Antibody variants against a ubiquitinyl hydrolase from a viral metagenome

The target is ubiquitinyl hydrolase 1 from a viral metagenome, or possibly one domain of it. Its binding site combines helices, strands and their adjoining loops, with both hydrophobic and charged side chains. The binder is an antibody Fv, with residues numbered sequentially along each chain. Every structure and outcome described here is a computed view of the interface, not a laboratory measurement.

Target sequence: MSCLFNSLSHFIPENSFVLRQKICDYLLENKPIIDGLDTAFVLSMEQPNYIQQMRSTNTWGGGIEIQCACNLWELRVLVRNDRDHGRIIEFIPLSGKVSKTIRLYWTGGHYEPIRESHLEI

Starting design: VH: EVQLLESGGGLVQPGGSLRLSCAASGFTFSKYPMSWVRQAPGKGLEWVSSIGVFKDLTYYADSVKGRFTISRDNSKNTLYLQMNSLRAEDTAVYYCARLPNPILFFYPGEPVWGQGTTVTVSS VL: QAVLTQPASLSASPGASASLTCTLRSGINVGRRHIYWYQQKPGSPPQYLLRYFSDEDKQQGSGVPSRFSGSKDASANAGILLISGLQSEDEADYYCMIQDGSAEVFGGGTKLTVL

Computed backbone of the complex, before any changes:
């Protein structure tokens, strides 16, 4: 269940477990994560004790964690979602400051980074 | 097929109460936030209330706070709106809606509206 | 000031294009918001048309013709619904929506007349 964090570790100089914990620490600060949405409202759409459960490597990362990574590391992230007709989901840092654009591929059970030498059709 | 079917509308006097129901089918109801949206005769759409995936996470427009209560019963796939202290300005068609959840981007599904139920508050 | 402002009405000829605007209040950046569009015909509930965040991140509603498309005008702080090749059945009310705070916020709606 760490495939998102493993994918992010290709672009961020941290191992996947440390990435997960830093994202969870960021969530605990209760700062805005998505423009124009209350963070408590965003977390309430998931489950009770969301942050505690997300610290476990048995929990799948999702859009909240991607947005947190965007904010923390100034990333623009494009995710291709094959479960939704290949629709692209774009995540932008709150600051608007983008240091790097990365691409992830969601196959319906797995996240993969998209690299120049690895193109998914 | 995704369907939302409202019921419980009717004619009520000012100060009265009414309970709306919305039966949901064709999707996993418990995974989606749900909303009530109303439309007064000849007017635009007005959001009334939303409830999150967990039943204690409720949100209200200022115009209905303290008078209306949204609730859900996931075992019955049913959304409710309890309307108390009704006023003439509450007269509207009330729609049950599955509006977007930005966090569930990875689940398929688009916004869905019910057919509406009419509430008339009149002496 | 309203959170979302739409012109009350718009007229266009069959076969032409109509550009419907949804202007966000000062202090809200259109570039950072998902803009949802709904169509409502007389006597019917609203129906989802599309969502636009960017050219990379957008969604067409099921069964919605490709002549309906979304965009944004950053200088006007507005979301845009473009309807090309207008047909008589496109005559309807059109609402934009954003999620703001913990609320779903609708514009006042635009009545499109096809003459």
């Amino acid at each position: 269940m760490s495939c998102l964090f493993n994918s992010l570790s290709h672009f961020i100089p941290e191992n996947s477990f440390v990435l997960r914990q830093k994202i969870c620490d960021y969530l605990l600060e209760n700062k805005p994560i998505i423009d124009g949405l209350d963070t408590a409202f965003v977390l309430s759409m998931e489950q009770p004790n969301y942050i505690q459960q997300m610290r476990s490597t048995n929990t799948w990362g999702g859009g909240i964690e991607i947005q947190c990574a965007c904010n923390l590391w100034e990333l623009r992230v494009l995710v291709r979602n094959d479960r939704d007709h290949g629709r692209i989901i774009e995540f932008i840092p709150l600051s608007g400051k983008v240091s790097k654009t990365i691409r992830l591929y969601w196959t319906g059970g797995h996240y993969e980074p998209i690299r120049e030498s690895h193109l998914e059709i | 097929e995704v369907q939302l079917l409202e019921s419980g509308g009717g004619l009520v006097q000012p100060g009265g109460s009414l309970r709306l129901s919305c039966a949901a089918s064709g999707f996993t109801f418990s995974k989606y936030p749900m909303s009530w949206v109303r439309q007064a005769p000849g007017k635009g759409l007005e959001w009334v209330s939303s409830i999150g995936v967990f039943k204690d996470l409720t949100y209200y427009a200022d115009s209905v706070k303290g008078r209306f209560t949204i609730s859900r019963d996931n075992s019955k796939n049913t959304l409710y709106l309890q309307m108390n202290s009704l006023r003439a300005e509450d007269t509207a068609v009330y729609y049950c809606a599955r509006l977007p959840n930005p966090i569930l981007f990875f689940y398929p599904g688009e916004p869905v509206w019910g057919q509406g139920t009419t509430v008339t508050v009149s002496s | 000031q309203a959170v979302l402002t739409q012109p009350a009405s718009l007229s266009a000829s069959p076969g032409a294009s109509a550009s419907l605007t949804c202007t966000l209040r000062s202090g809200i950046n259109v570039g950072r918001r998902h803009i949802y569009w709904y169509q409502q015909k007389p006597g019917s509930p609203p129906q989802y048309l599309l969502r636009y965040f960017s050219d990379e991140d957008k969604q067409q509603g099921s069964g919605v013709p490709s002549r309906f498309s979304g965009s944004k005008d950053a200088s006007a702080n507005a979301g845009i619904l473009l309807i090309s090749g207008l047909q008589s059945e496109d005559e309807a009310d059109y609402y934009c929506m954003i999620q703001d705070g913990s609320a779903e916020v609708f514009g006042g709606g635009t009545k499109l007349t096809v003459l």

Each trial edits the running best, initially the starting design, and is compared with it.

In trial 1, the sequence containing heavy P33→L and light D57→H is predicted to bind far more loosely. Heavy P33 rests against target M45, while light D57 lies along target I88, I89 and E90 and hydrogen-bonds to the E90 backbone. Bulkier residues may fit poorly at either place, but the variant cannot be positioned reliably.

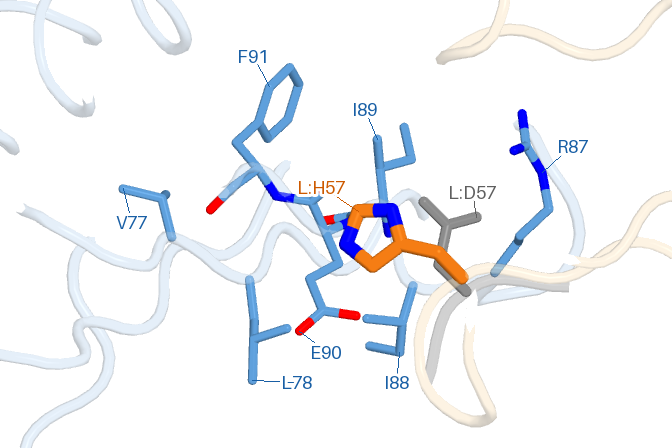
Light D57→H, overlaid on the earlier pose near target I88, I89 and E90, with the old side chain gray, the new one orange and target residues blue. The close-ups each come from a single predicted structure, whose polar contacts are dashed; the text follows the consensus of the predictions, so the two can differ.

According to the prediction for trial 2, the heavy P33→S and light S54→N variant binds far worse. The edits disturb a nonpolar contact with target M45 and a hydrogen bond to target E90, respectively. No dependable pose emerges, and either change could be responsible.

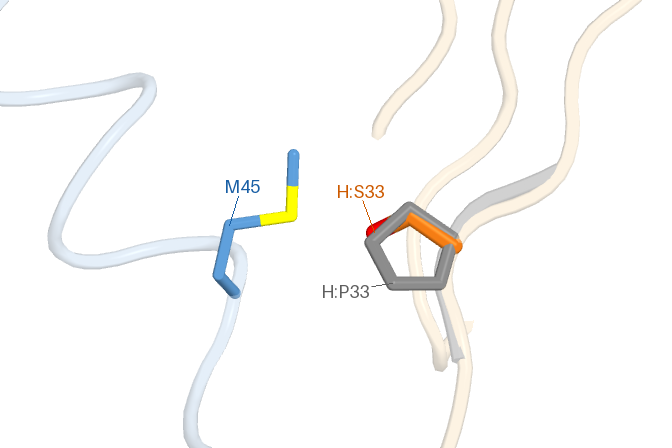
Heavy P33→S, overlaid on the earlier pose beside target M45.

In trial 3, computed binding strength for heavy P102→A seems lower than for the running best. The proline only grazes target L37, the alanine only grazes target I34 and L37, and light R33 gains packing against target D35. These contacts do not explain the loss, though proline may help hold the shape of the third heavy-chain loop.

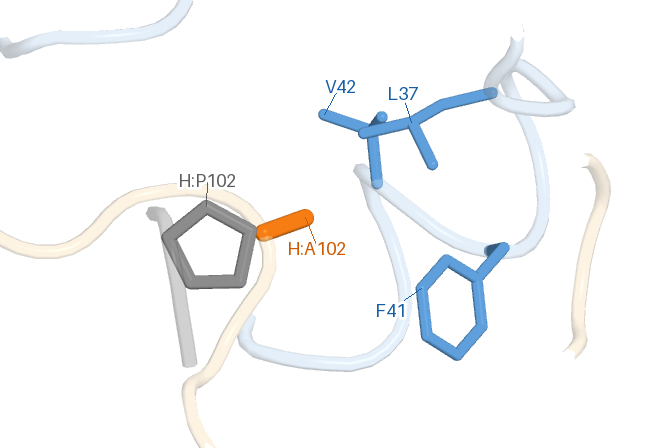
Heavy P102→A near target L37, F41 and V42.

Swapped into the running best in trial 4, heavy Y59→L and light S102→F greatly impair predicted binding. Both original residues lie against target F41, and the variant has no clear placement. Removing one aromatic ring and adding another may spoil the fit around that phenylalanine.

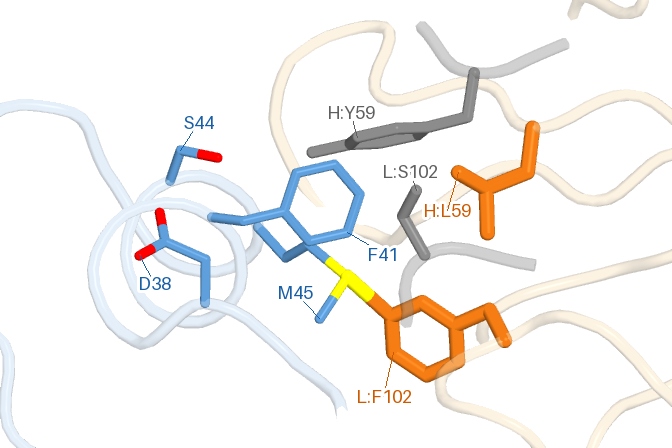
Heavy Y59→L and light S102→F with target D38, F41, S44 and M45.

In trial 5, the outcome of heavy F54→Y and light R32→G is a large loss of modelled binding. Heavy F54 covers target E46, Q47 and P48, while light R32 leans on target D35 and hydrogen-bonds to the backbone of target L94. Glycine has no side chain to do the arginine's work, a plausible cause, although the new pose is uncertain.

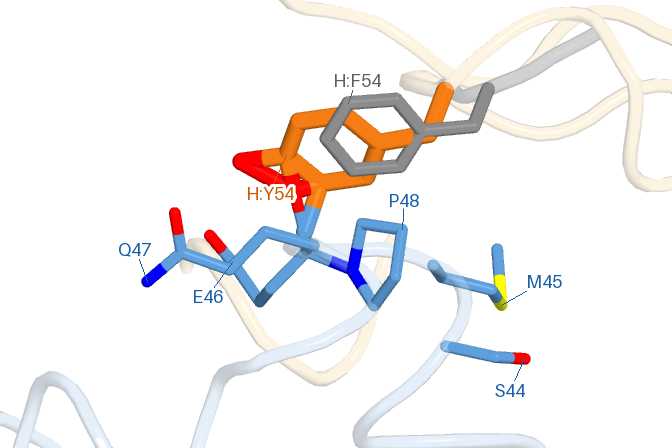
Heavy F54→Y beside target E46, Q47 and P48.

If the binder is edited by heavy L57→D and light S102→G, as in trial 6, it is expected to bind less strongly. The leucine touches target S44 and the serine touches target F41. The new contacts are unresolved, but adding a charge and deleting a side chain could each weaken packing on this helix.

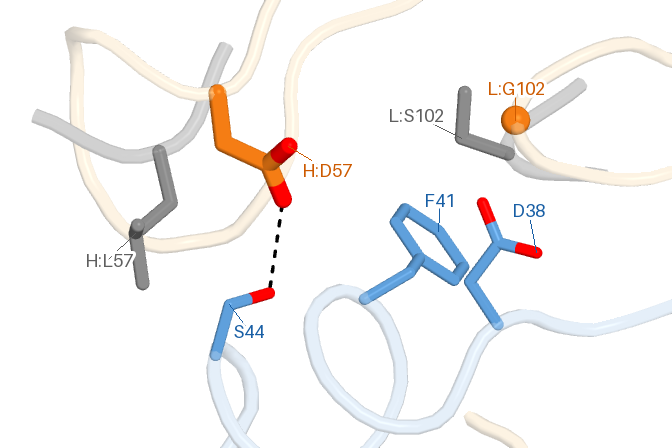
Heavy L57→D and light S102→G near target D38, F41 and S44.

In trial 7, the sequence containing heavy Y59→D and light S54→I is predicted to bind much more loosely. A carboxylate replaces the ring against target F41, and a hydrocarbon replaces the hydroxyl bonded to target E90. Both seem chemically mismatched, and the variant settles into no convincing position.

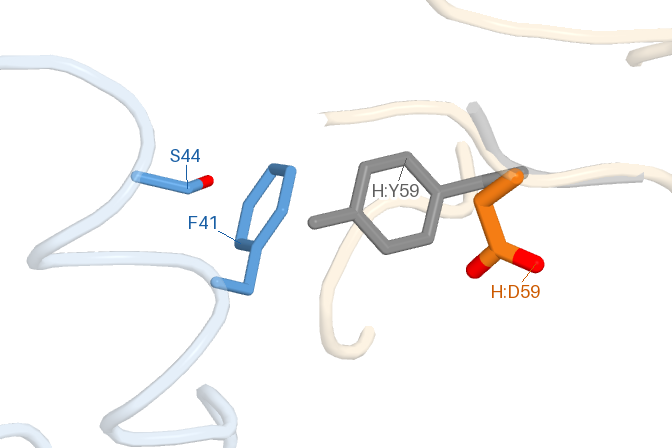
Heavy Y59→D, overlaid on the earlier pose beside target F41 and S44.

According to the prediction for trial 8, the heavy F106→Y and light S54→K variant binds far worse. Heavy F106 nestles against target G62, W106 and Y111, where an added hydroxyl may lack room. Lysine complements target E90 in charge but may be too long to replace the serine's hydrogen bond. Without a reliable pose, both readings are tentative.

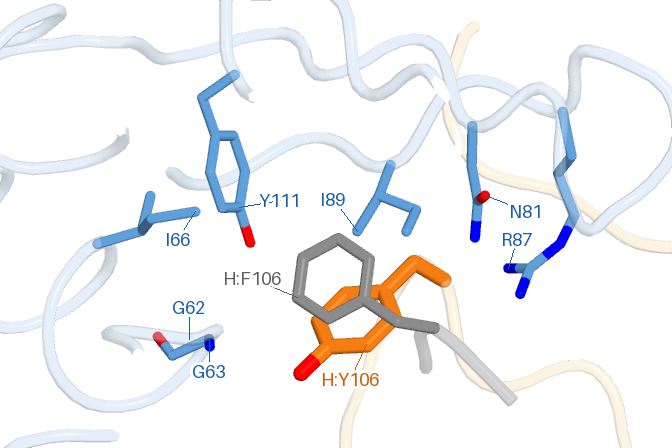
Heavy F106→Y, overlaid on the earlier pose among target G62, N81, I89 and Y111.

In trial 9, computed binding strength for heavy F54→Y with light G101→S seems higher than for the running best, which is still the starting design. The tyrosine keeps the packing on target E46, Q47 and P48 and adds hydrogen bonds to the backbone of the first two. Light S101 retains the glycine's backbone bond to target G36 but not to D38, and light R33 gains packing on target D35. The new bonds may explain the gain, though neither edit is isolated. Since heavy Y54 is tolerated here, light R32→G becomes the likelier cause of the loss in trial 5. Both edits from trial 9 are carried forward.

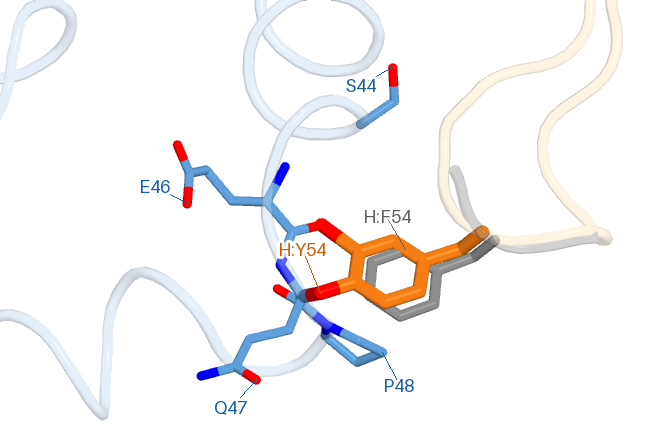
Heavy F54→Y with target S44, E46, Q47 and P48.

Swapped into the running best in trial 10, heavy N101→I and light S101→G boost predicted binding. The asparagine touches target M45, whereas isoleucine reaches both F41 and M45, a hydrophobic patch that probably suits it better. Light position 101 returns to glycine and keeps its backbone bond to target G36. Elsewhere, heavy I103 meets target Q67, heavy F106 meets target I89, heavy F105 loses contact with target W106 and Y111, and light R51 is no longer close to the similarly charged target R87. The credit cannot be divided, and both edits are kept.

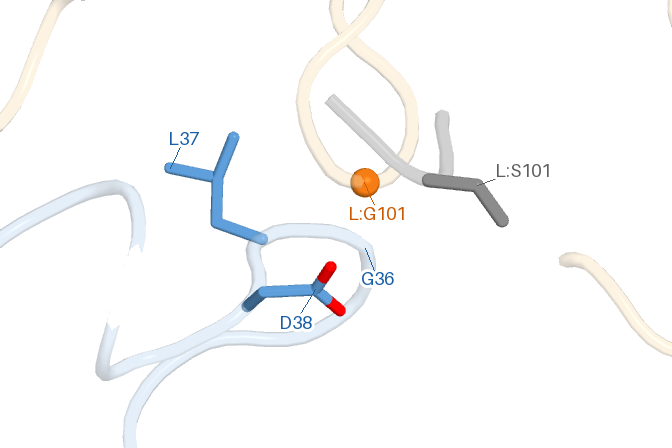
Light S101→G beside target G36, L37 and D38.

In trial 11, the outcome of light D100→Q is a gain in modelled binding. The aspartate just brushes target G36, the glutamine brushes target G36 and L37, and heavy I103 loses its contact with target Q67. The contacts offer little explanation, but removing a negative charge near the loop bearing target D35 and D38 may ease repulsion. The edit joins the running best.

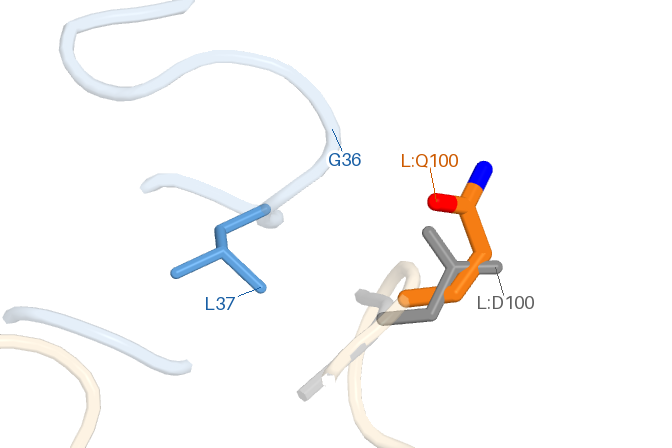
Light D100→Q near target G36 and L37.

If this binder is edited by light D57→Y, as in trial 12, it is expected to bind far less strongly. The aspartate sits against target I89 and E90 and hydrogen-bonds to the E90 backbone, while the tyrosine variant cannot be placed with confidence. This lone edit suggests that a large ring is a poor substitute for a short hydrogen-bond acceptor at this strand.

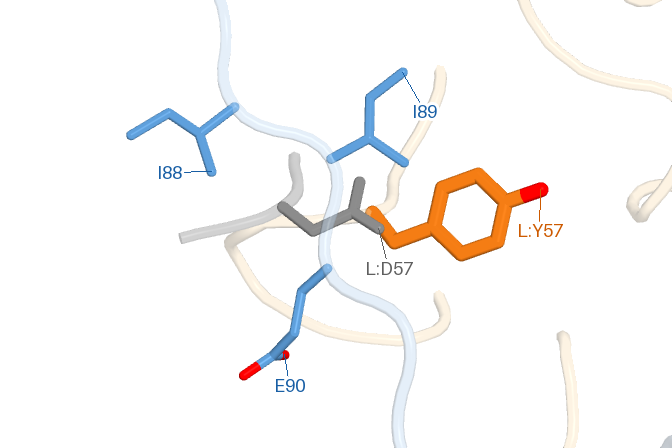
Light D57→Y beside target I88, I89 and E90.

In trial 13, the sequence containing heavy F105→Y and light D57→G is predicted to bind far more loosely. In the running best, heavy F105 lies against target V79, W106 and Y111 and forms a backbone hydrogen bond with target N81, whereas the tyrosine holds no consistent contact. Light G57 only skims target E90, without the aspartate's hydrogen bond, and heavy P108 loses target D84. Either edit could account for the decline.

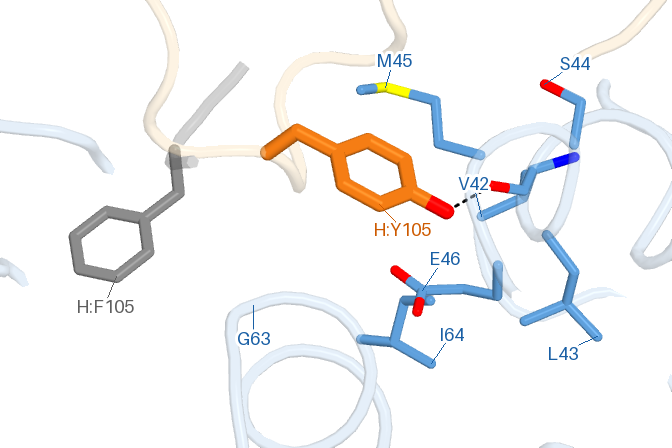
Heavy F105→Y with target V42, M45, G63 and I64.

According to the prediction for trial 14, the heavy F106→P and light D57→Y variant binds far worse. Proline removes the ring that meets target G62, W106 and Y111, tyrosine again replaces the aspartate bonded to target E90, and no trustworthy pose results. Because light D57→Y is very damaging alone, the proline's share is unknown.

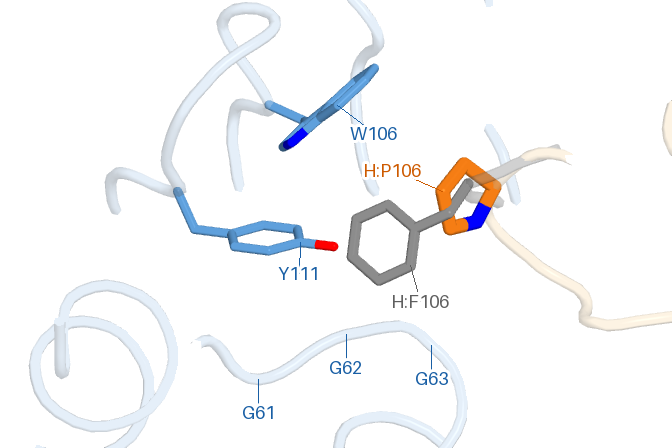
Heavy F106→P among target G62, W106 and Y111.

The best design overall is that of trial 11, which is predicted to bind far better than the start and has a confidently modelled interface. It carries heavy F54→Y, heavy N101→I and light D100→Q.

Final design: VH: EVQLLESGGGLVQPGGSLRLSCAASGFTFSKYPMSWVRQAPGKGLEWVSSIGVYKDLTYYADSVKGRFTISRDNSKNTLYLQMNSLRAEDTAVYYCARLPIPILFFYPGEPVWGQGTTVTVSS VL: QAVLTQPASLSASPGASASLTCTLRSGINVGRRHIYWYQQKPGSPPQYLLRYFSDEDKQQGSGVPSRFSGSKDASANAGILLISGLQSEDEADYYCMIQQGSAEVFGGGTKLTVL

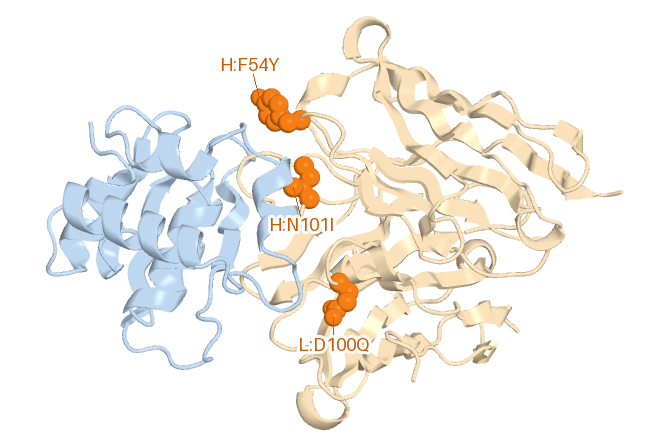
The final complex, with the target pale blue, the binder pale orange and side chains that differ from the start as orange spheres.

The predictions favor a heavy chain that supplies mainly hydrophobic packing. Heavy P33 and I101 meet target M45, heavy L57 meets target S44, and the ring of heavy Y59 joins the small light S102 against target F41. An aromatic residue at heavy 54, tyrosine in the best design, covers target E46 to P48. Heavy F105 and F106 engage target W106 and Y111, perhaps supported by heavy P102.

From the light chain, the predictions favor polar complementarity: R32 and R33 at target D35, the short S54 and D57 hydrogen-bonded to target E90, the G101 backbone against target G36 and D38, and neutral glutamine over aspartate at position 100. The clearest things to avoid are tyrosine at light 57 and alanine at heavy 102. Paired edits also caution, less decisively, against replacing heavy P33 or Y59, losing light R32 or S54, placing acids against the helix bearing target F41, and adding hydroxyls to heavy F105 or F106.